Editing a nanobody against a polyketide synthase

The target is a polyketide synthase from Actinomycetes, possibly a single domain of it: MRYQALMVRRFDEADADAVAGVFADHDATGLPARLGVAQRTLFHYQGLYFHLVQSDVEFLPRLYDARNDALIQDIDAKLRGYLRPYRKNEPAMAQSQATSFYQWHA

The starting nanobody, numbered sequentially rather than by an antibody scheme: QVQLQESGGGLVQAGGSLRLSCAASGSISSDAFMGWYRQAPGKQREFVAISFDGKELYAGSVKGRFTISRDNAKNTVYLQMNSLEPEDTAVYYCNVFNDKRDYWGQGTQVTVSA

Structure prediction before any mutation:
């Protein structure tokens, strides 16, 4: 069974290559695969950043469980320079997780 | 500095229900993560559920049977456990993650008899 997590943030779209580089370095560590990530896709549209994770296990609980890992803290720190909360005036720790409300499979 | 007090554990027959409570004392922010882990004999402590920012995450094994809820005015998190199975038998630990620090309760025993 494949699971999905979709996160939404704001960013400057001119930073897309820099953000992709941050994830490429992180993904090369092997940690995302150990957390069950099968595929990561980043999209942008009109100042919005969309981050889709597809996995064979529920990813967000595993990410939370790894919250004190040095590699997780490192990528979080690097991304804070580029990504902003979707909702203005929200705390910096505000969650950007999209809610799934419909799925169909062939 | 946060201190946690769990309550509500006990013995219940399979198919039954229990409600756990965890009251936090001290200063925590409203966007702190509050939730539950559990540890069965001979196993590693495992994630059960968290509540944050009005949202909830659950381990796959408890989704649909357990419901986490939070009363921010009382700094209290609850775990409603329905349709309990013997495999749910464990010590349940309250967890708060606030300002990048983890706080843990002492645990409360839940035992589900066949």
């Amino acid at each position: 069974m494949r699971y999905q997590a979709l996160m939404v943030r704001r960013f400057d779209e001119a930073d897309a290559d820099a953000v992709a580089g941050v994830f490429a370095d992180h993904d090369a560590t092997g940690l995302p695969a150990r957390l069950g990530v099968a595929q990561r896709t980043l999209f942008h549209y009109q100042g919005l950043y969309f981050h889709l994770v597809q996995s064979d296990v529920e990813f967000l609980p595993r990410l939370y469980d790894a919250r004190n890992d040095a590699l997780i803290q490192d990528i979080d720190a690097k991304l804070r320079g580029y990504l902003r909360p979707y909702r203005k005036n929200e705390p910096a720790m505000a969650q950007s997780q999209a809610t799934s409300f419909y799925q169909w499979h062939a | 500095q946060v201190q946690l007090q769990e309550s509500g554990g006990g013995l219940v027959q399979a198919g039954g229900s229990l409600r756990l409570s965890c009251a936090a004392s001290g200063s925590i922010s409203s966007d702190a993560f509050m939730g539950w882990y559990r540890q069965a004999p001979g196993k590693q402590r495992e994630f059960v559920a968290i509540s944050f920012d009005g949202k909830e995450l659950y381990a796959g094994s408890v989704k649909g049977r357990f419901t986490i809820s939070r009363d921010n005015a009382k700094n209290t998190v609850y775990l409603q456990m329905n349709s309990l199975e013997p495999e749910d038998t464990a010590v349940y630990y309250c967890n708060v993650f606030n300002d990048k620090r983890d706080y843990w309760g002492q645990g409360t025993q839940v035992t589900v008899s066949a």

Every structure and every verdict on binding here comes from prediction, not measurement.

1. What do K55D and F97Y do to the starting nanobody? Together they are predicted to stabilize the complex. In CDR2, K55 hydrogen-bonds to the backbone of target Q97, whereas D55 forms a salt bridge with target R87 and lies against target Q95. In CDR3, F97 rests on target Y64 and R67, while Y97 keeps R67 and hydrogen-bonds to target N68. Binder N95 loses its bond to R67, and binder K100 no longer sits near the like-charged target R80. Better charge pairing and the added hydroxyl may both help. This variant becomes the parent sequence.

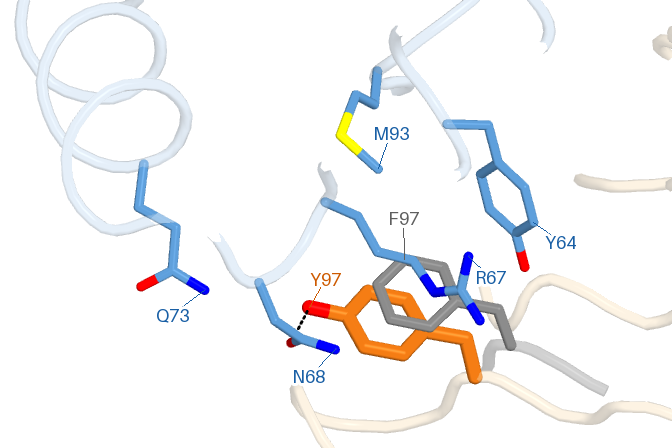
F97Y near target Y64, R67 and N68, with the old side chain gray, the new one orange and target residues blue. The close-ups each come from a single predicted structure, whose polar contacts are dashed; the description keeps to bonds found in a majority of the models.

2. How does the parent sequence respond to F33M and L57S? The pair is strongly disfavored by the calculation and is discarded. F33 in CDR1 lies against target Y64, and L57 in CDR2 covers target L60 and P61. The variant cannot be placed reliably, so its contacts are unknown. Losing a ring and shrinking a leucine could each weaken this hydrophobic patch.

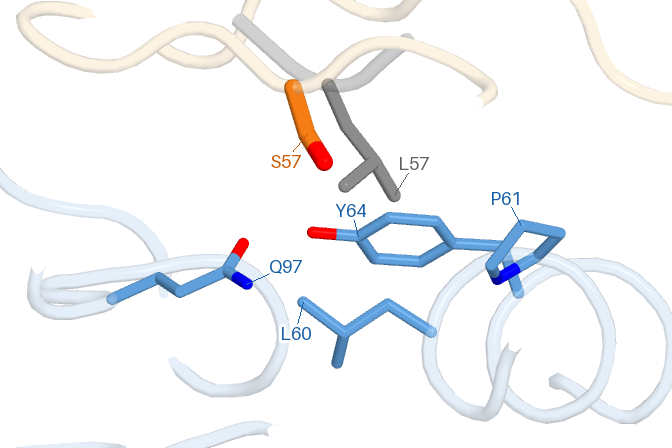
L57S near target L60, P61 and Y64.

3. What follows from I28N, A32M and D102E? They are predicted to be highly deleterious, leaving no dependable binding geometry, and are dropped. I28 and A32 in CDR1 have no consistent target contact, but D102 in CDR3 forms a salt bridge with target R67 and a hydrogen bond with N68. Glutamate's extra length may misplace the charge, though the other edits could also reshape CDR1.

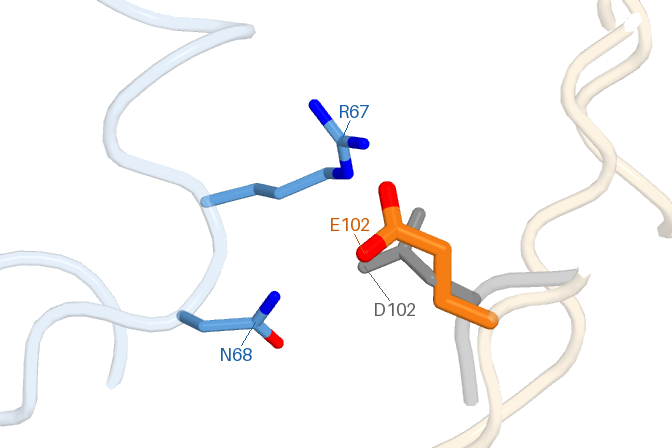
D102E, overlaid on the parent's pose, beside target R67 and N68.

4. How do L57N and Y97F fare? This variant is far inferior by the score, and its position on the target is uncertain. N57 offers a polar amide where leucine meets target L60 and P61, and F97 gives up the hydroxyl available to target N68. Since the starting design docks with F97, L57N is the likelier cause. The parent sequence stands.

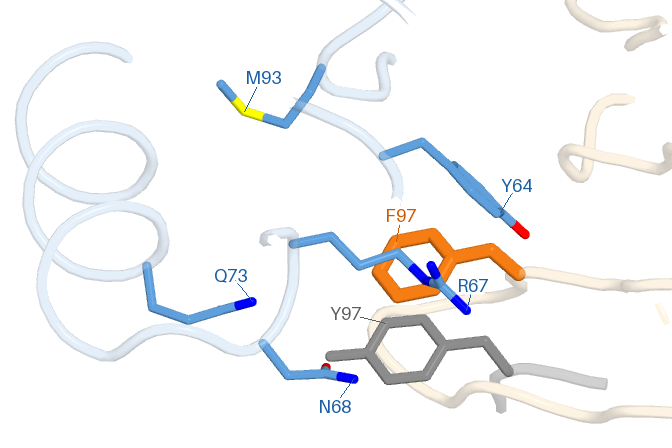
Y97F near target Y64, R67 and N68.

5. What does Y97W do on its own? It is predicted to be beneficial. Like tyrosine, W97 lies against target R67 and hydrogen-bonds to N68, but it also reaches target Y64 and M93. Binder F33 gains contact with target P91 as well. The indole probably suits this site because it combines a broader surface with a hydrogen-bond donor. W97 joins the parent sequence.

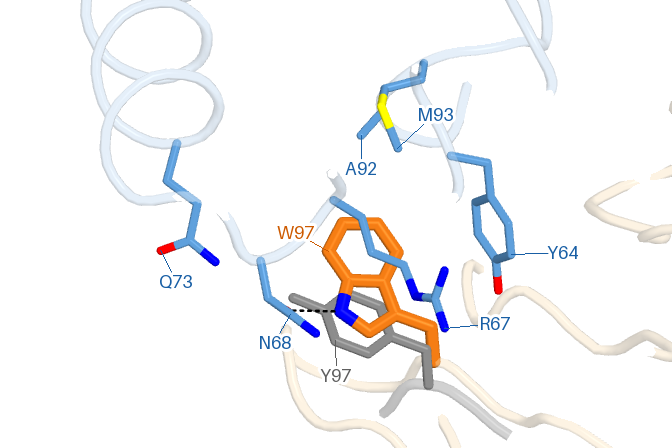
Y97W among target Y64, R67, N68 and M93.

6. What is the effect of F52V in CDR2? It is predicted to destabilize the complex and is not kept. F52 spans P91, A94 and Q95 on a target loop. Valine reaches only P91 and A94, and binder F33 loses its contact with P91. The smaller side chain presumably covers too little of the loop.

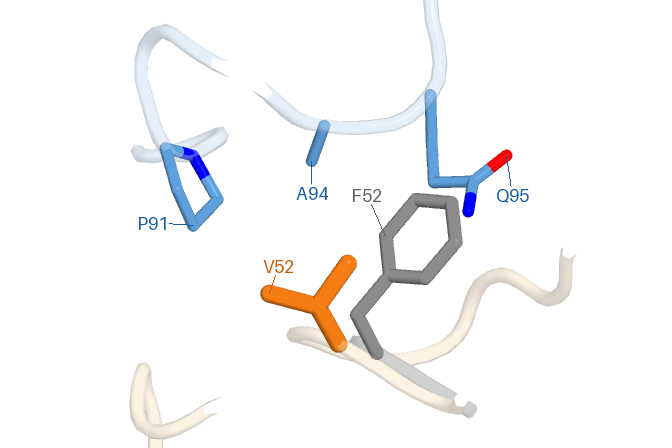
F52V beside target P91, A94 and Q95.

7. What happens with W97F and D102E together? The combination is predicted to be severely damaging, with no trustworthy docking, and is set aside. W97 contacts target Y64, R67, N68 and M93, while D102 also engages R67 and N68. A smaller ring with no donor and a longer acid may both loosen the hold on N68, but their effects cannot be separated.

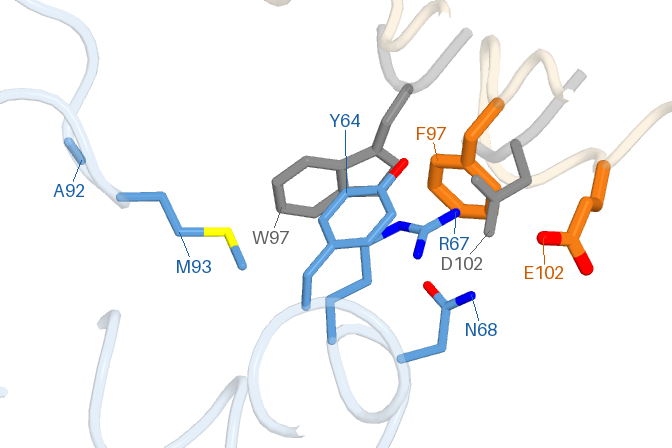
W97F and D102E near target Y64, R67, N68 and M93.

8. How does the calculation treat F52V, D55L and L57M? It strongly disfavors them, so the parent sequence is unchanged. V52 has no consistent contact with the target's P91 loop. D55, by now only grazing target R87, Q95 and Q97, becomes a leucine resting on target A94. M57 retains target L60 and P61 and adds Y64. Binder F33 loses target P91, and target E58 trades a hydrogen bond with the binder's G60 backbone for a salt bridge with binder K63. The new contacts apparently fail to offset the losses, and F52V is already unfavorable alone.

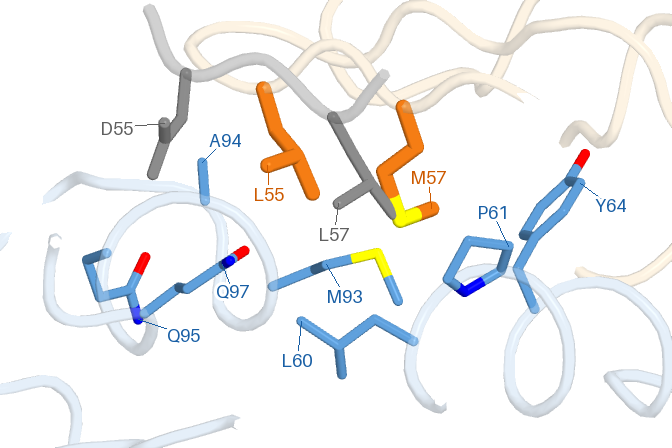
L57M and D55L near target L60, P61, Y64 and A94.

9. What comes of F33I, F52W and N95Q? The set is predicted to be advantageous and enters the parent sequence. I33 touches target Y64 and P91, as phenylalanine does. W52 keeps target P91 and A94 but not target Q95. In CDR3, the binder's new Q95 preserves asparagine's hydrogen bond to Y64 and also lies against that residue. A snugger fit around Y64 is plausible, but the contacts change little and no single edit can take the credit.

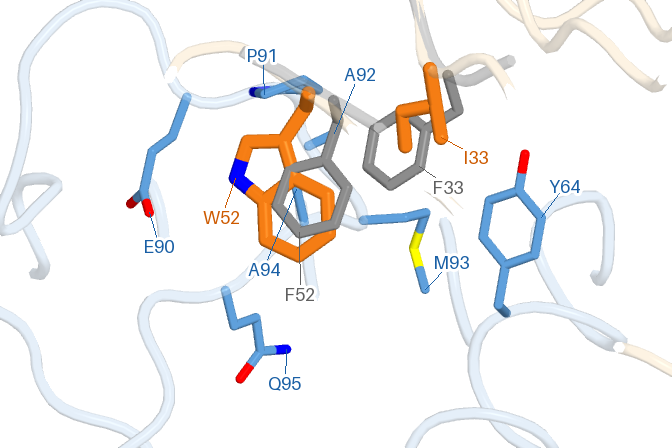
F33I and F52W near target Y64, P91 and A94.

10. What does I50T do in CDR2? It is predicted to destabilize the complex greatly and is rejected. I50 sits against target Y64, and with threonine there the nanobody has no convincing placement. Threonine is also branched, but smaller and polar, so this lone edit suggests that Y64 needs hydrophobic bulk beside it.

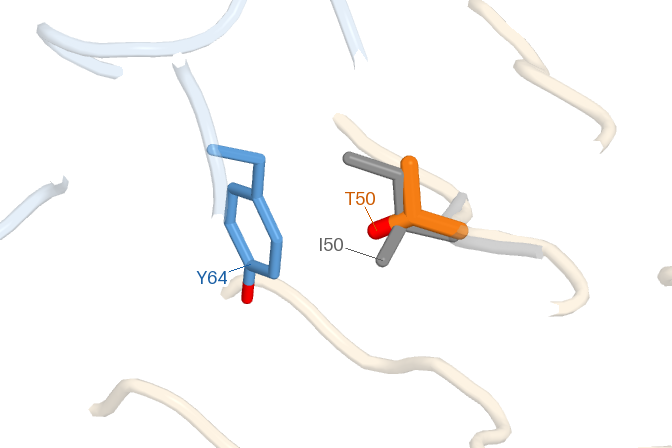
I50T, overlaid on the parent's pose, beside target Y64.

11. How do the binder edits I50V, Q95E and D102H compare with the parent sequence? They are much inferior by the score, give no reliable structure of the complex, and are abandoned. Valine trims the side chain resting on target Y64, and glutamate puts a charge where an amide hydrogen-bonds to that tyrosine. Histidine removes the acid paired with target R67. Any of these could contribute.

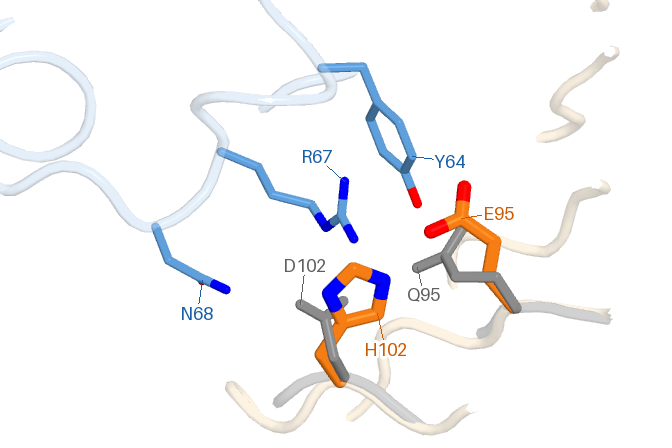
Q95E and D102H, overlaid on the parent's pose, near target Y64, R67 and N68.

12. What results from W52L and L57Q? The pair is predicted to be strongly deleterious and is not retained. W52 covers target P91 and A94, and L57 covers target L60 and P61. The variant's docking is unresolved, but less bulk at the first site and more polarity at the second could weaken both nonpolar contacts.

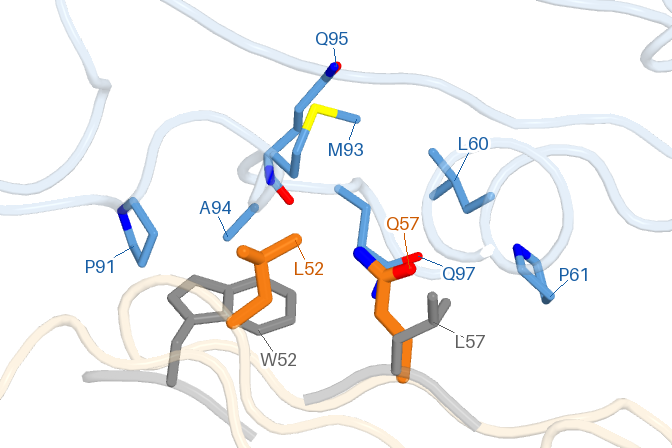
L57Q and W52L, overlaid on the parent's pose, near target L60, P61, P91 and A94.

13. How does W52R fare alone? The calculation heavily disfavors it and finds no dependable arrangement, so W52 stays. Arginine is large, but it brings a flexible, charged chain where the indole meets target P91 and A94. Taken with F52V, this suggests the site prefers a broad aromatic face over length alone.

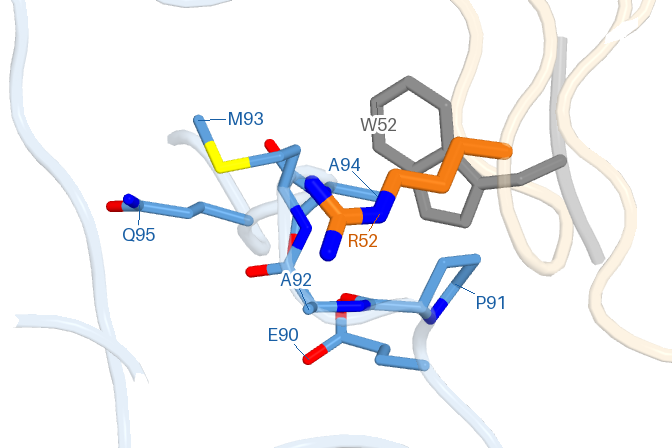
W52R, overlaid on the parent's pose, beside target P91, A94 and Q95.

14. What about W97I with D102E? The variant is predicted to be very damaging and is discarded, its contacts undetermined. In the parent sequence, W97 rests on target R67 and M93 and hydrogen-bonds to N68. Isoleucine's side chain cannot make that bond, and glutamate may shift the salt bridge to R67. With D102E again accompanied, its own cost remains unknown.

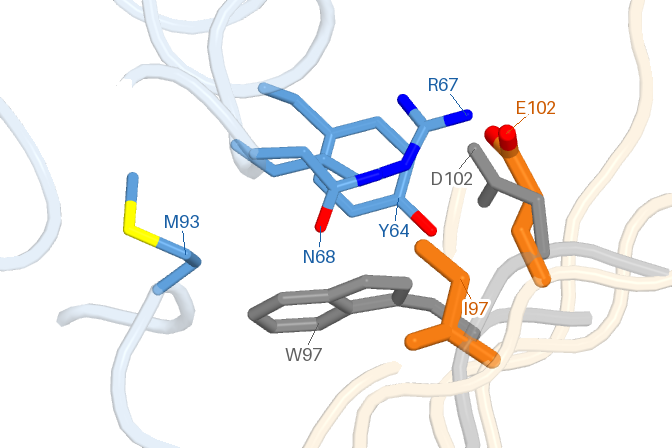
W97I and D102E, overlaid on the parent's pose, near target R67, N68 and M93.

15. What difference does L57I make? It is inferior by the score, and leucine is retained. I57 touches the same target L60 and P61, and binder W52 even gains contact with target Q95. The contacts do not explain the decline, though branching nearer the backbone may fit less well.

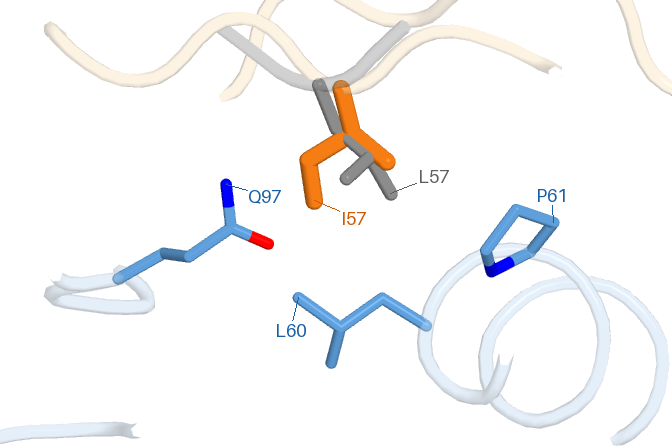
L57I beside target L60, P61 and Q97.

16. What do L57M, K100R and D102S do together? They are predicted to destabilize the complex sharply, leaving its geometry uncertain, and none is kept. Methionine replaces the leucine on target L60 and P61. K100 in CDR3 only brushes target N68 and Q73, and arginine preserves its charge. Serine cannot replace D102's salt bridge to target R67, a plausible but unisolated cause.

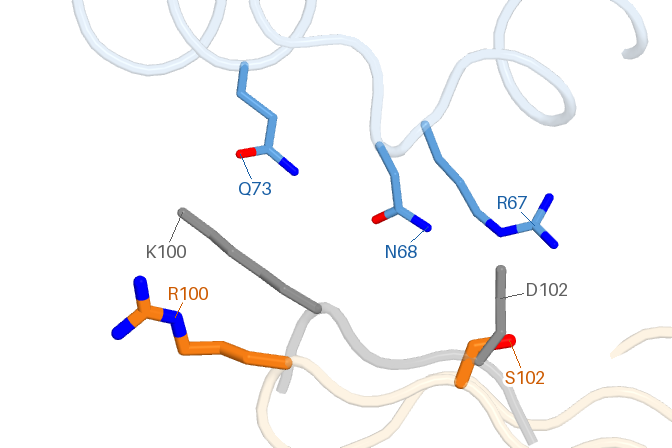
K100R and D102S, overlaid on the parent's pose, near target R67, N68 and Q73.

17. What is the outcome of W52T, L57I and W97E? The set is strongly disfavored by the calculation, yields no credible docking, and is dropped. It removes the rings covering target P91 and A94 and target R67 and M93, and includes L57I, already unfavorable alone. Glutamate might pair with R67, but that possibility apparently cannot make up for the rest.

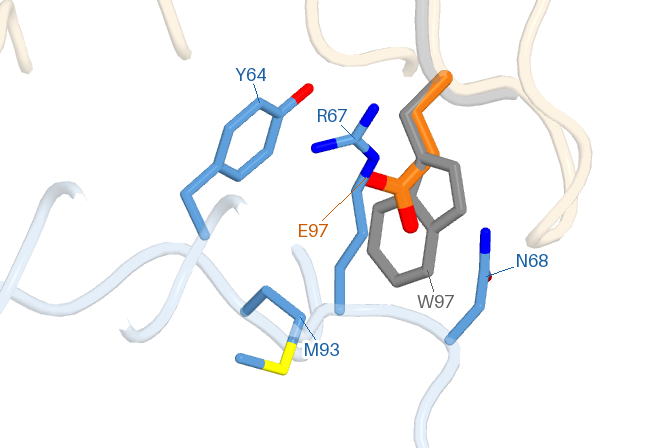
W97E, overlaid on the parent's pose, near target R67, N68 and M93.

The best design is variant 9, which carries F33I, F52W, K55D, N95Q and F97W relative to the start. It is far superior to the start by the score, although its predicted interface has only moderate confidence.

Its sequence is: QVQLQESGGGLVQAGGSLRLSCAASGSISSDAIMGWYRQAPGKQREFVAISWDGDELYAGSVKGRFTISRDNAKNTVYLQMNSLEPEDTAVYYCQVWNDKRDYWGQGTQVTVSA

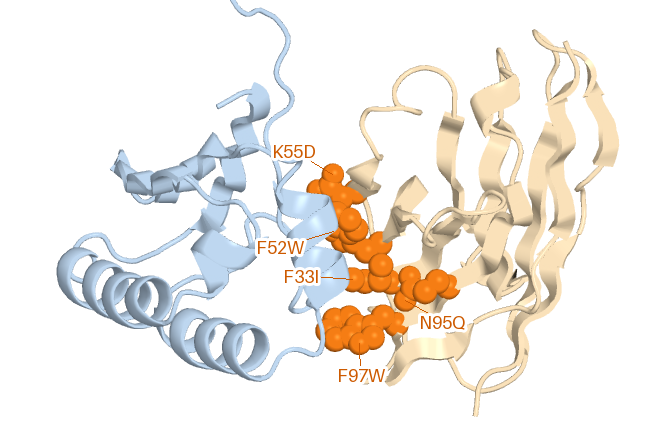
The whole final complex, with the target pale blue, the binder pale orange and side chains that differ from the start as orange spheres.

For this target, the predictions favor a largely hydrophobic surround for its helical Y64, supplied by binder I33, Y37, F47 and I50, with binder Q95 adding a hydrogen bond. They favor tryptophan at binder position 97, covering target R67 and M93 while bonding to N68. They also favor an aromatic at binder position 52 over target P91 and A94, and leucine at 57 against target L60 and P61.

Polar contacts complete the modelled interface. Binder D102 engages target R67 and N68, framework Y37 hydrogen-bonds to target D65 and R67, and the binder's G60 backbone bonds to target E58. Aspartate at 102 looks worth keeping, though it is never changed alone, whereas the salt bridge first seen for binder D55 does not persist.

The clearest edits to avoid, each predicted to weaken binding by itself, are threonine at binder position 50, valine or arginine at 52, and isoleucine at 57. Polar replacements at 57 and non-aromatic ones at 97 also fare badly, but are tested only alongside other edits.